A binder for this site on a Bacillales YCII-related domain-containing protein has to cover exposed leucines and prolines while accommodating the arginine, lysine and glutamates among them. Most of this mixed surface is helical, with strands supplying the rest.

Target sequence: MAYFAAILEMQDESKNLTYRPHHLEYLEQLGKEGKVFAKGPFGDGSGGMVIYIADNVEKAKQLAENDPYVQEGVRKLDLREWKLQLVQA

Starting minibinder, 71 residues: SLTPEELAELREIYAALGADEDALPKSEASKEDILEAARFFDKNAGRFTEKEYIELSRRLAAILEKYRARQ

Predicted complex (target, then binder):
């Protein structure tokens, strides 16, 4: 089990609005399956990030490439394994 | 331009988002007003439950779809 950062760079703002519900529904389902650690848009509107939970990069790539935003060319995917360390407040 | 019904719906979405409804024109709202709502929505994403976020996104996308169908 590992964490993978999917950076989703905005390519088409109009298509982004069209596919946002599909994207959010996809991530909601994966979250129920324990496959999404966190998600959210960047504050500057340039895109967003999803942190996937998967056994390896090949599985994470399957999850990330099945995102409607990626399949429809709405956002450009940059996927990297993230060796996270949680910081206590 | 958006129909009066679409503009009324967009105003309700602005209100739900906490956006300034006075930023919307009284009439002749356009695609850009829909996209501006989407931008405001992203800035405020943390204020909503996931279910609310999905539902607001559907409502906003529906306005854009109807607008496009008339272009």
């Amino acid at each position: 089990m590992a964490y993978f950062a999917a950076i989703l760079e905005m390519q088409d703002e109009s298509k982004n609005l069209t596919y946002r519900p599909h994207h959010l529904e996809y991530l909601e389902q994966l979250g129920k399956e324990g496959k999404v650690f966190a998600k959210g848009p960047f504050g500057d509107g340039s895109g967003g990030m999803v942190i996937y939970i998967a056994d390896n990069v090949e599985k994470a790539k399957q999850l990330a490439e099945n995102d409607p935003y990626v399949q429809e060319g709405v956002r450009k995917l940059d996927l990297r394994e993230w060796k996270l360390q949680l910081v206590q407040a | 331009s958006l129909t009066p019904e679409e503009l009324a719906e967009l105003r309700e979405i602005y209100a739900a988002l906490g956006a300034d409804e006075d930023a919307l024109p009284k009439s002749e709202a356009s695609k850009e007003d829909i996209l501006e709502a989407a931008r405001f929505f992203d800035k405020n994403a943390g204020r909503f439950t996931e279910k609310e976020y999905i539902e607001l996104s559907r409502r906003l996308a529906a306005i854009l779809e109807k607008y496009r169908a008339r272009q």

All structures and effects on binding were computed rather than measured.

The starting binder engaged the target through its second and third helices. Binder A38, L60 and L64 lay against target L17, and binder R39, D42, E50 and R58 formed salt bridges with target E13, R20, K39 and E25, respectively. Each mutant was built on and compared with the reference, meaning the best design up to that point.

## Mutant 1

D42M+A45I was predicted to weaken binding and was set aside. Binder D42 had paired with target R20, while A45, in a binder loop, rested on target P41. The mutant could not be placed reliably, so lost charge pairing and crowding by isoleucine remained only possible explanations.

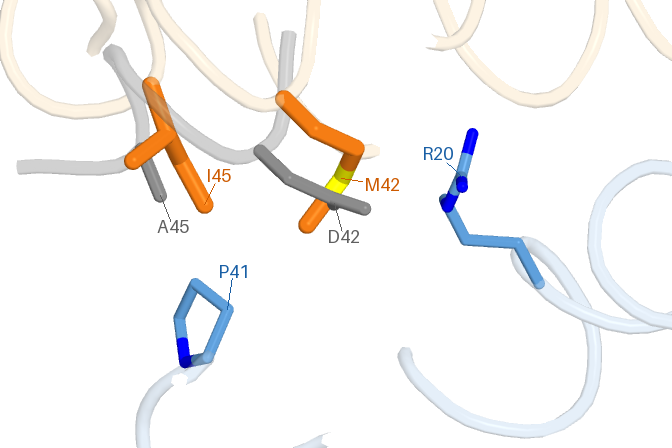
D42M+A45I near target R20 and P41, with old side chains gray, new ones orange and target residues blue. Only one of the repeated predictions is pictured each time, with dashes for its possible hydrogen bonds; the text goes by what most predictions agree on, which may be fewer bonds.

## Mutant 2

L24F+F41D was predicted to strengthen binding and became the reference. On binder helix 2, F41 had leaned on target R20, whereas D41 formed a salt bridge with it, plausibly a useful match for the arginine's charge. Binder loop position 24 made no consistent target contact before or after, although an indirect contribution could not be excluded.

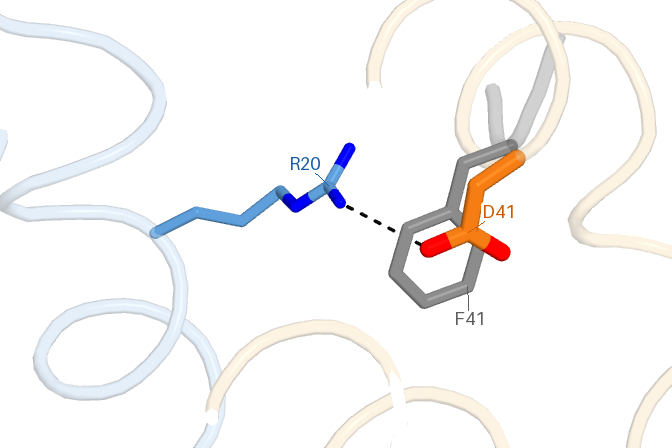
F41D beside target R20.

## Mutant 3

With S57L+L64S, predicted binding weakened sharply. On binder helix 3, S57 had hydrogen-bonded to target R20 and fitted against P21, and binder L64 had covered target L17. No dependable complex emerged. Leucine may have been too bulky at position 57, or serine too small and polar at 64.

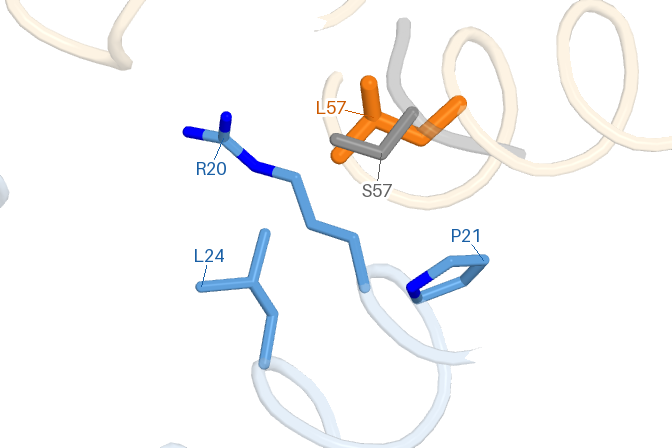
S57L with target R20, P21 and L24.

## Mutant 4

D42G+E50A weakened binding in the model. Binder D42 had engaged target R20 and P41, and binder E50 had paired with target K39 despite lying near the like-charged target E28. Neither replacement held a lasting contact, and the salt bridge from binder R39 to target E13 also disappeared. These losses apparently outweighed any relief of repulsion.

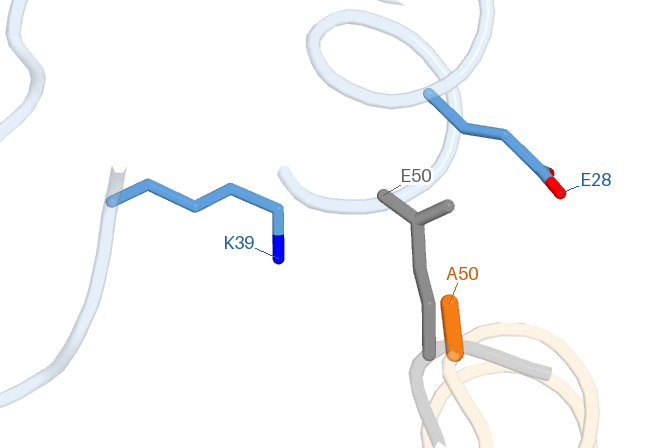
E50A with target E28 and K39.

## Mutant 5

R58Q+L60F was predicted to weaken binding greatly. Binder R58 had lain across target P21 and paired with E25, while binder L60 met target L17. Glutamine lacks the charge for that pairing and phenylalanine needs more room, but without a reliable bound structure neither explanation could be checked.

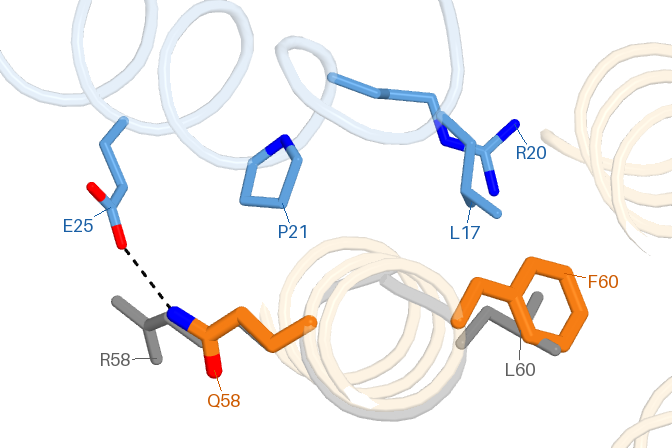
R58Q+L60F with target L17, R20, P21 and E25.

## Mutant 6

D41F+D42A left predicted binding essentially unchanged, and the reference stayed. Both binder aspartates gave up salt bridges with target R20. Their replacements only grazed it, and binder A42 scarcely reached target P41. The contacts did not explain this tolerance, which suggested that charge pairing with the arginine was not indispensable.

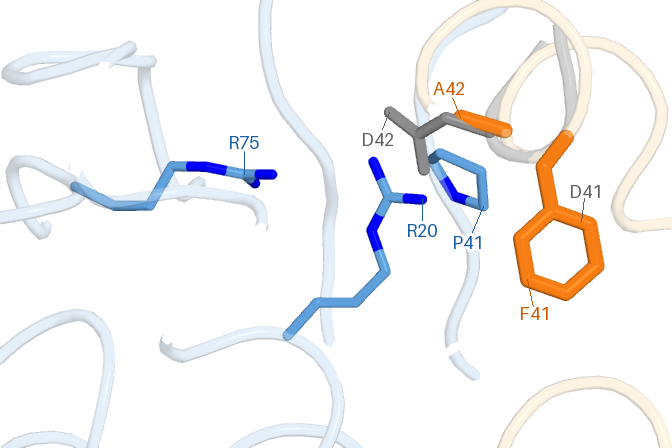
D41F+D42A with target R20, P41 and R75.

## Mutant 7

Computed binding weakened with L35Y+I54V. Binder I54 had spanned target L24 and E28, but the shorter valine reached only the leucine, and nearby binder E50 lost its packing against target E28 and K39. Binder position 35 merely traded a faint contact with target L17 for one with S14. Looser packing along helix 3 therefore seemed the likelier cause.

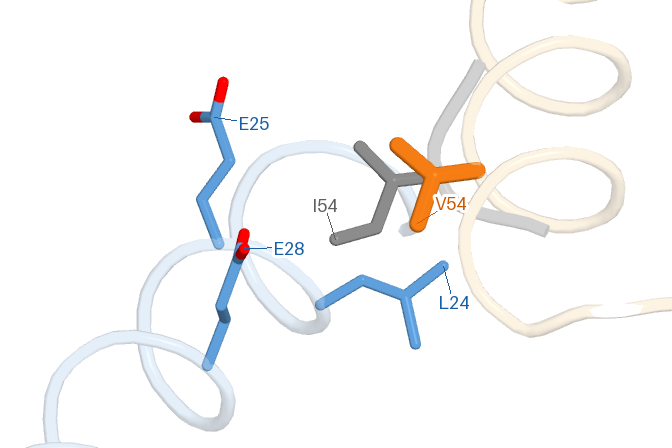
I54V with target L24, E25 and E28.

## Mutant 8

R58H+L60F strongly weakened predicted binding, and the mutant had no well-defined position on the target. Histidine, short and mostly neutral, would be a poor substitute for binder R58 opposite target E25. Because mutant 5 also combined loss of this arginine with L60F, the cost of a ring beside target L17 remained unresolved.

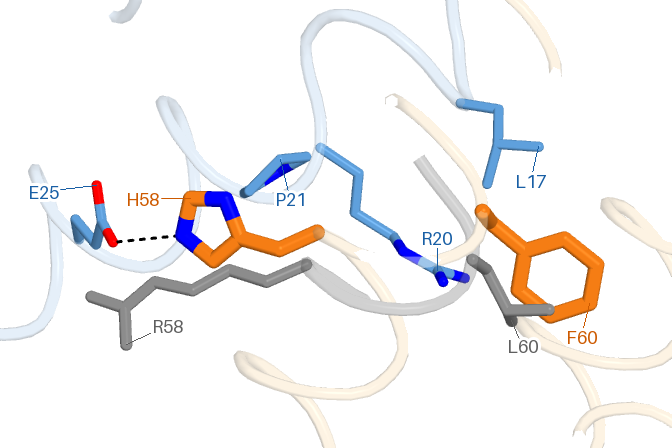
R58H+L60F with target L17, R20, P21 and E25.

## Mutant 9

For D41F+E50S, the prediction was much weaker binding. Binder F41 lay against target R20 in place of a salt bridge, and binder S50 hardly reached target K39 or E28. Since D41F had been tolerated in mutant 6, suspicion fell on the lost pairing of binder E50 with target K39.

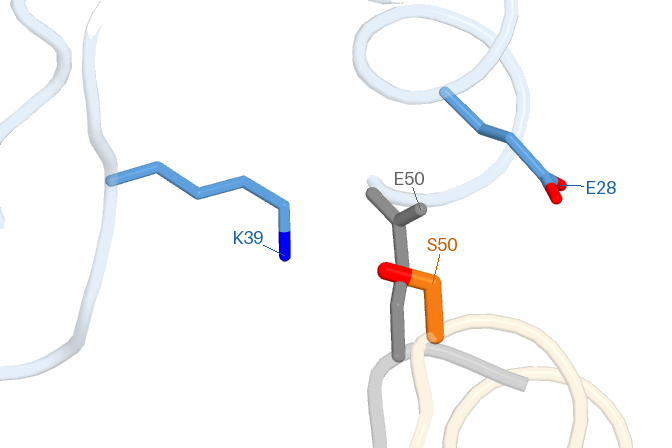
E50S with target E28 and K39.

## Mutant 10

D41L+Y53E was predicted to strengthen binding greatly, making this mutant the reference. Binder L41 replaced a salt bridge to target R20 with packing. Binder Y53 had rested on target R20 and L24, whereas the glutamate only brushed these and target K39.

Elsewhere, binder K31 gained a hydrogen bond to target S14, and binder L35 and R39 settled against target E13, although some other contacts lapsed. Leucine may have suited the arginine's aliphatic stem, and removing the tyrosine may have let the helices reseat, but neither swap was tested alone.

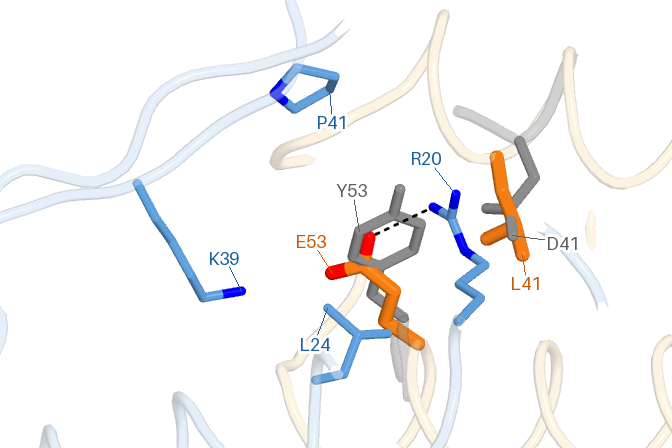
D41L+Y53E with target R20, L24, K39 and P41.

## Mutant 11

D42G+I54A substantially weakened modelled binding. Binder G42 retained only glancing contact with target R20 and P41. Binder A54 touched target P21 instead of covering L24, E25 and E28, and the salt bridge between binder R58 and target E25 broke. As with valine, a smaller residue at position 54 appeared to underfill the interface, though the glycine could also have destabilized helix 2.

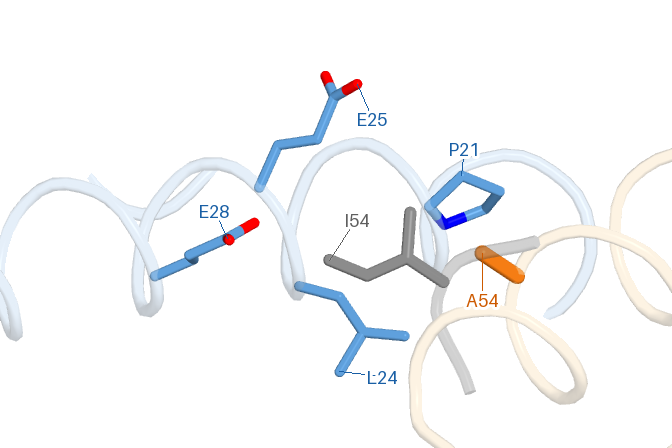
I54A with target P21, L24, E25 and E28.

## Mutant 12

L35F+D42I was predicted to weaken binding markedly. Binder I42 still touched target R20 and P41 but could not form a salt bridge, and binder L41 lost its hold on that arginine. Binder position 35 shifted from target E13 to S14 and L17, while binder K31 lost its hydrogen bond. The added bulk may have disturbed the seating of helix 2.

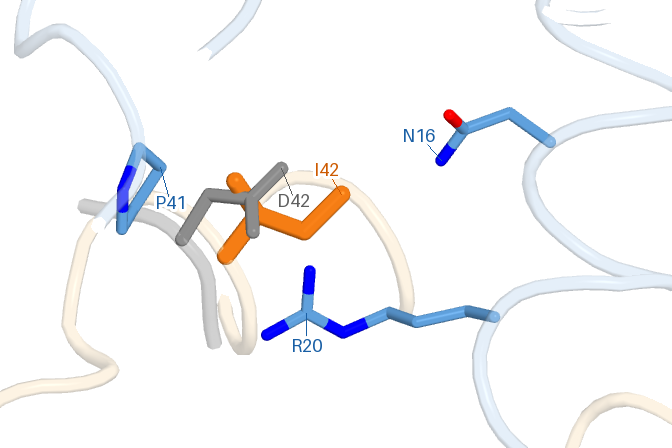
D42I with target N16, R20 and P41.

## Mutant 13

Predicted binding was far weaker for L35P+L60R, and no trustworthy complex was obtained. Binder L35 had contacted target E13, and binder L60 had covered target L17. Proline could have distorted helix 2, while arginine would have brought a charge against a nonpolar side chain.

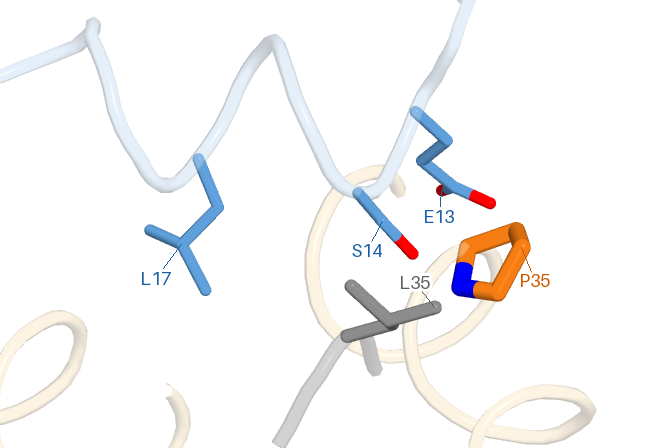
L35P, overlaid on the reference pose, with target E13, S14 and L17.

## Mutant 14

K31Y+R68N weakened computed binding. Binder Y31 preserved the hydrogen bond to target S14 and added packing there. Binder R68 had touched target S14 and hydrogen-bonded to T18, but asparagine did neither, and binder L64 also lost contact with target S14. Asparagine's low helix propensity was one possible cause, although the tyrosine could not be ruled out.

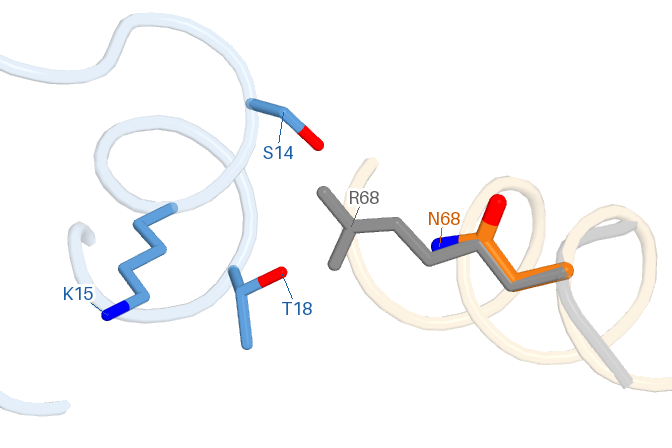
R68N with target S14, K15 and T18.

## Mutant 15

L35R+L64Y made no appreciable difference to predicted binding and was not kept. Binder Y64 stayed against target L17 and hydrogen-bonded to the backbone of target S14. Binder R35 gave up the leucine's contact with target E13 and only skimmed S14 and L17. Gains and losses here and elsewhere seemed to cancel.

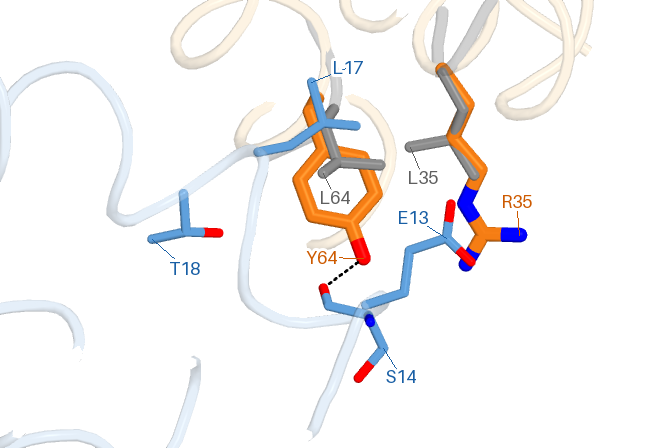
L35R+L64Y with target E13, S14, L17 and T18.

## Mutant 16

K31Q+S57E was predicted to weaken binding severely. Binder K31 and S57 had hydrogen-bonded to target S14 and R20, respectively, and the mutant's placement was too uncertain to assign new contacts. Although glutamate can pair with arginine, this result and mutant 3 suggested that position 57 had little room beside target R20 and P21.

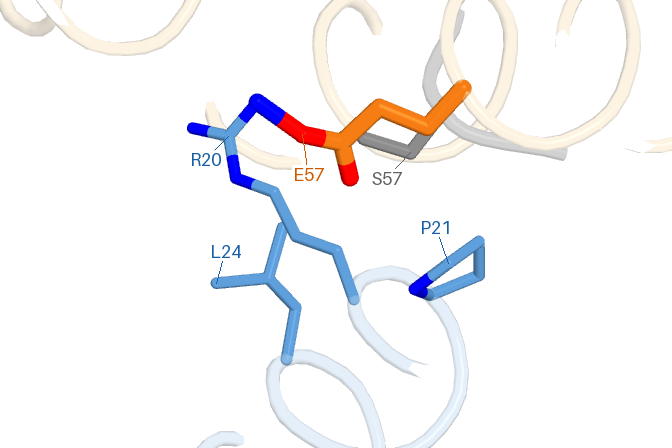
S57E with target R20, P21 and L24.

## Mutant 17

E28P+R68L strengthened predicted binding, and both swaps were kept. Binder loop position 28 had no persistent target contact in either form, and binder L68 gave up the arginine's contacts with target S14 and T18. Binder L35 gained packing on target L17, but other contacts were lost, leaving the improvement largely unexplained. Proline may have stiffened the loop, and leucine favors a helix more than the asparagine tried earlier.

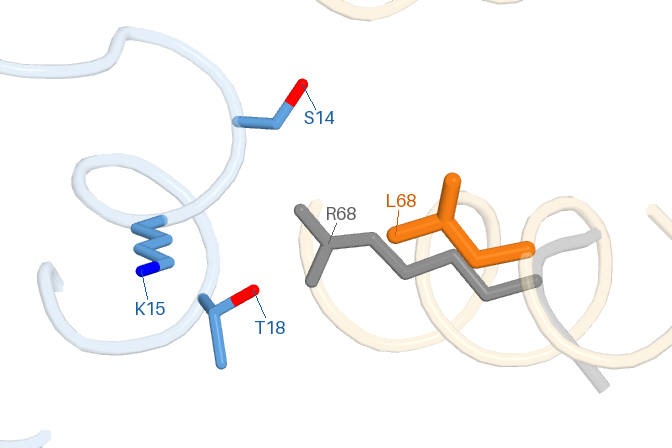
R68L with target S14, K15 and T18.

## The final design and what the site favors

Mutant 17 was the best design overall, with a confidently modelled interface and much stronger predicted binding than the start. It differed from the starting binder by L24F+E28P+F41L+Y53E+R68L.

Final sequence: SLTPEELAELREIYAALGADEDAFPKSPASKEDILEAARFLDKNAGRFTEKEEIELSRRLAAILEKYLARQ

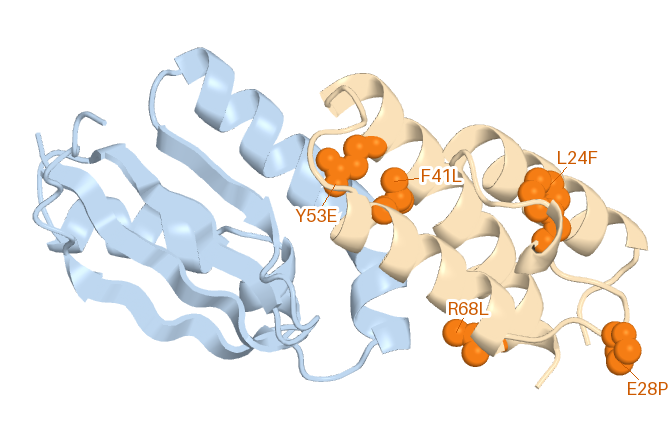
The final complex, with the target pale blue, the binder pale orange and side chains that differ from the start as orange spheres.

Because swaps came in pairs, the preferences at single positions were inferred. The predictions favored nonpolar cover for target L17, supplied by binder L35, A38, L60 and L64, with tyrosine also tolerated at 64. They favored small residues at binder S57 and A61 against target P21, and the full bulk of binder I54 across target L24, E25 and E28. Binder A45 lay against target P41.

Around this core, the favored design paired binder E50 with target K39, binder R58 with target E25, and binder R39 with target E13. Target R20 was met by packing from binder L41, a hydrogen bond from S57 and a salt bridge from D42, although alanine was tolerated at 42 in one combination. Hydrogen bonds from binder positions 31 and 68 were dispensable.

The predictions argued against enlarging binder S57, shrinking I54, removing the charge of E50 or R58, replacing L60 with an aromatic or charged residue, placing a bulky nonpolar residue at 42, or introducing glycine or proline into helix 2.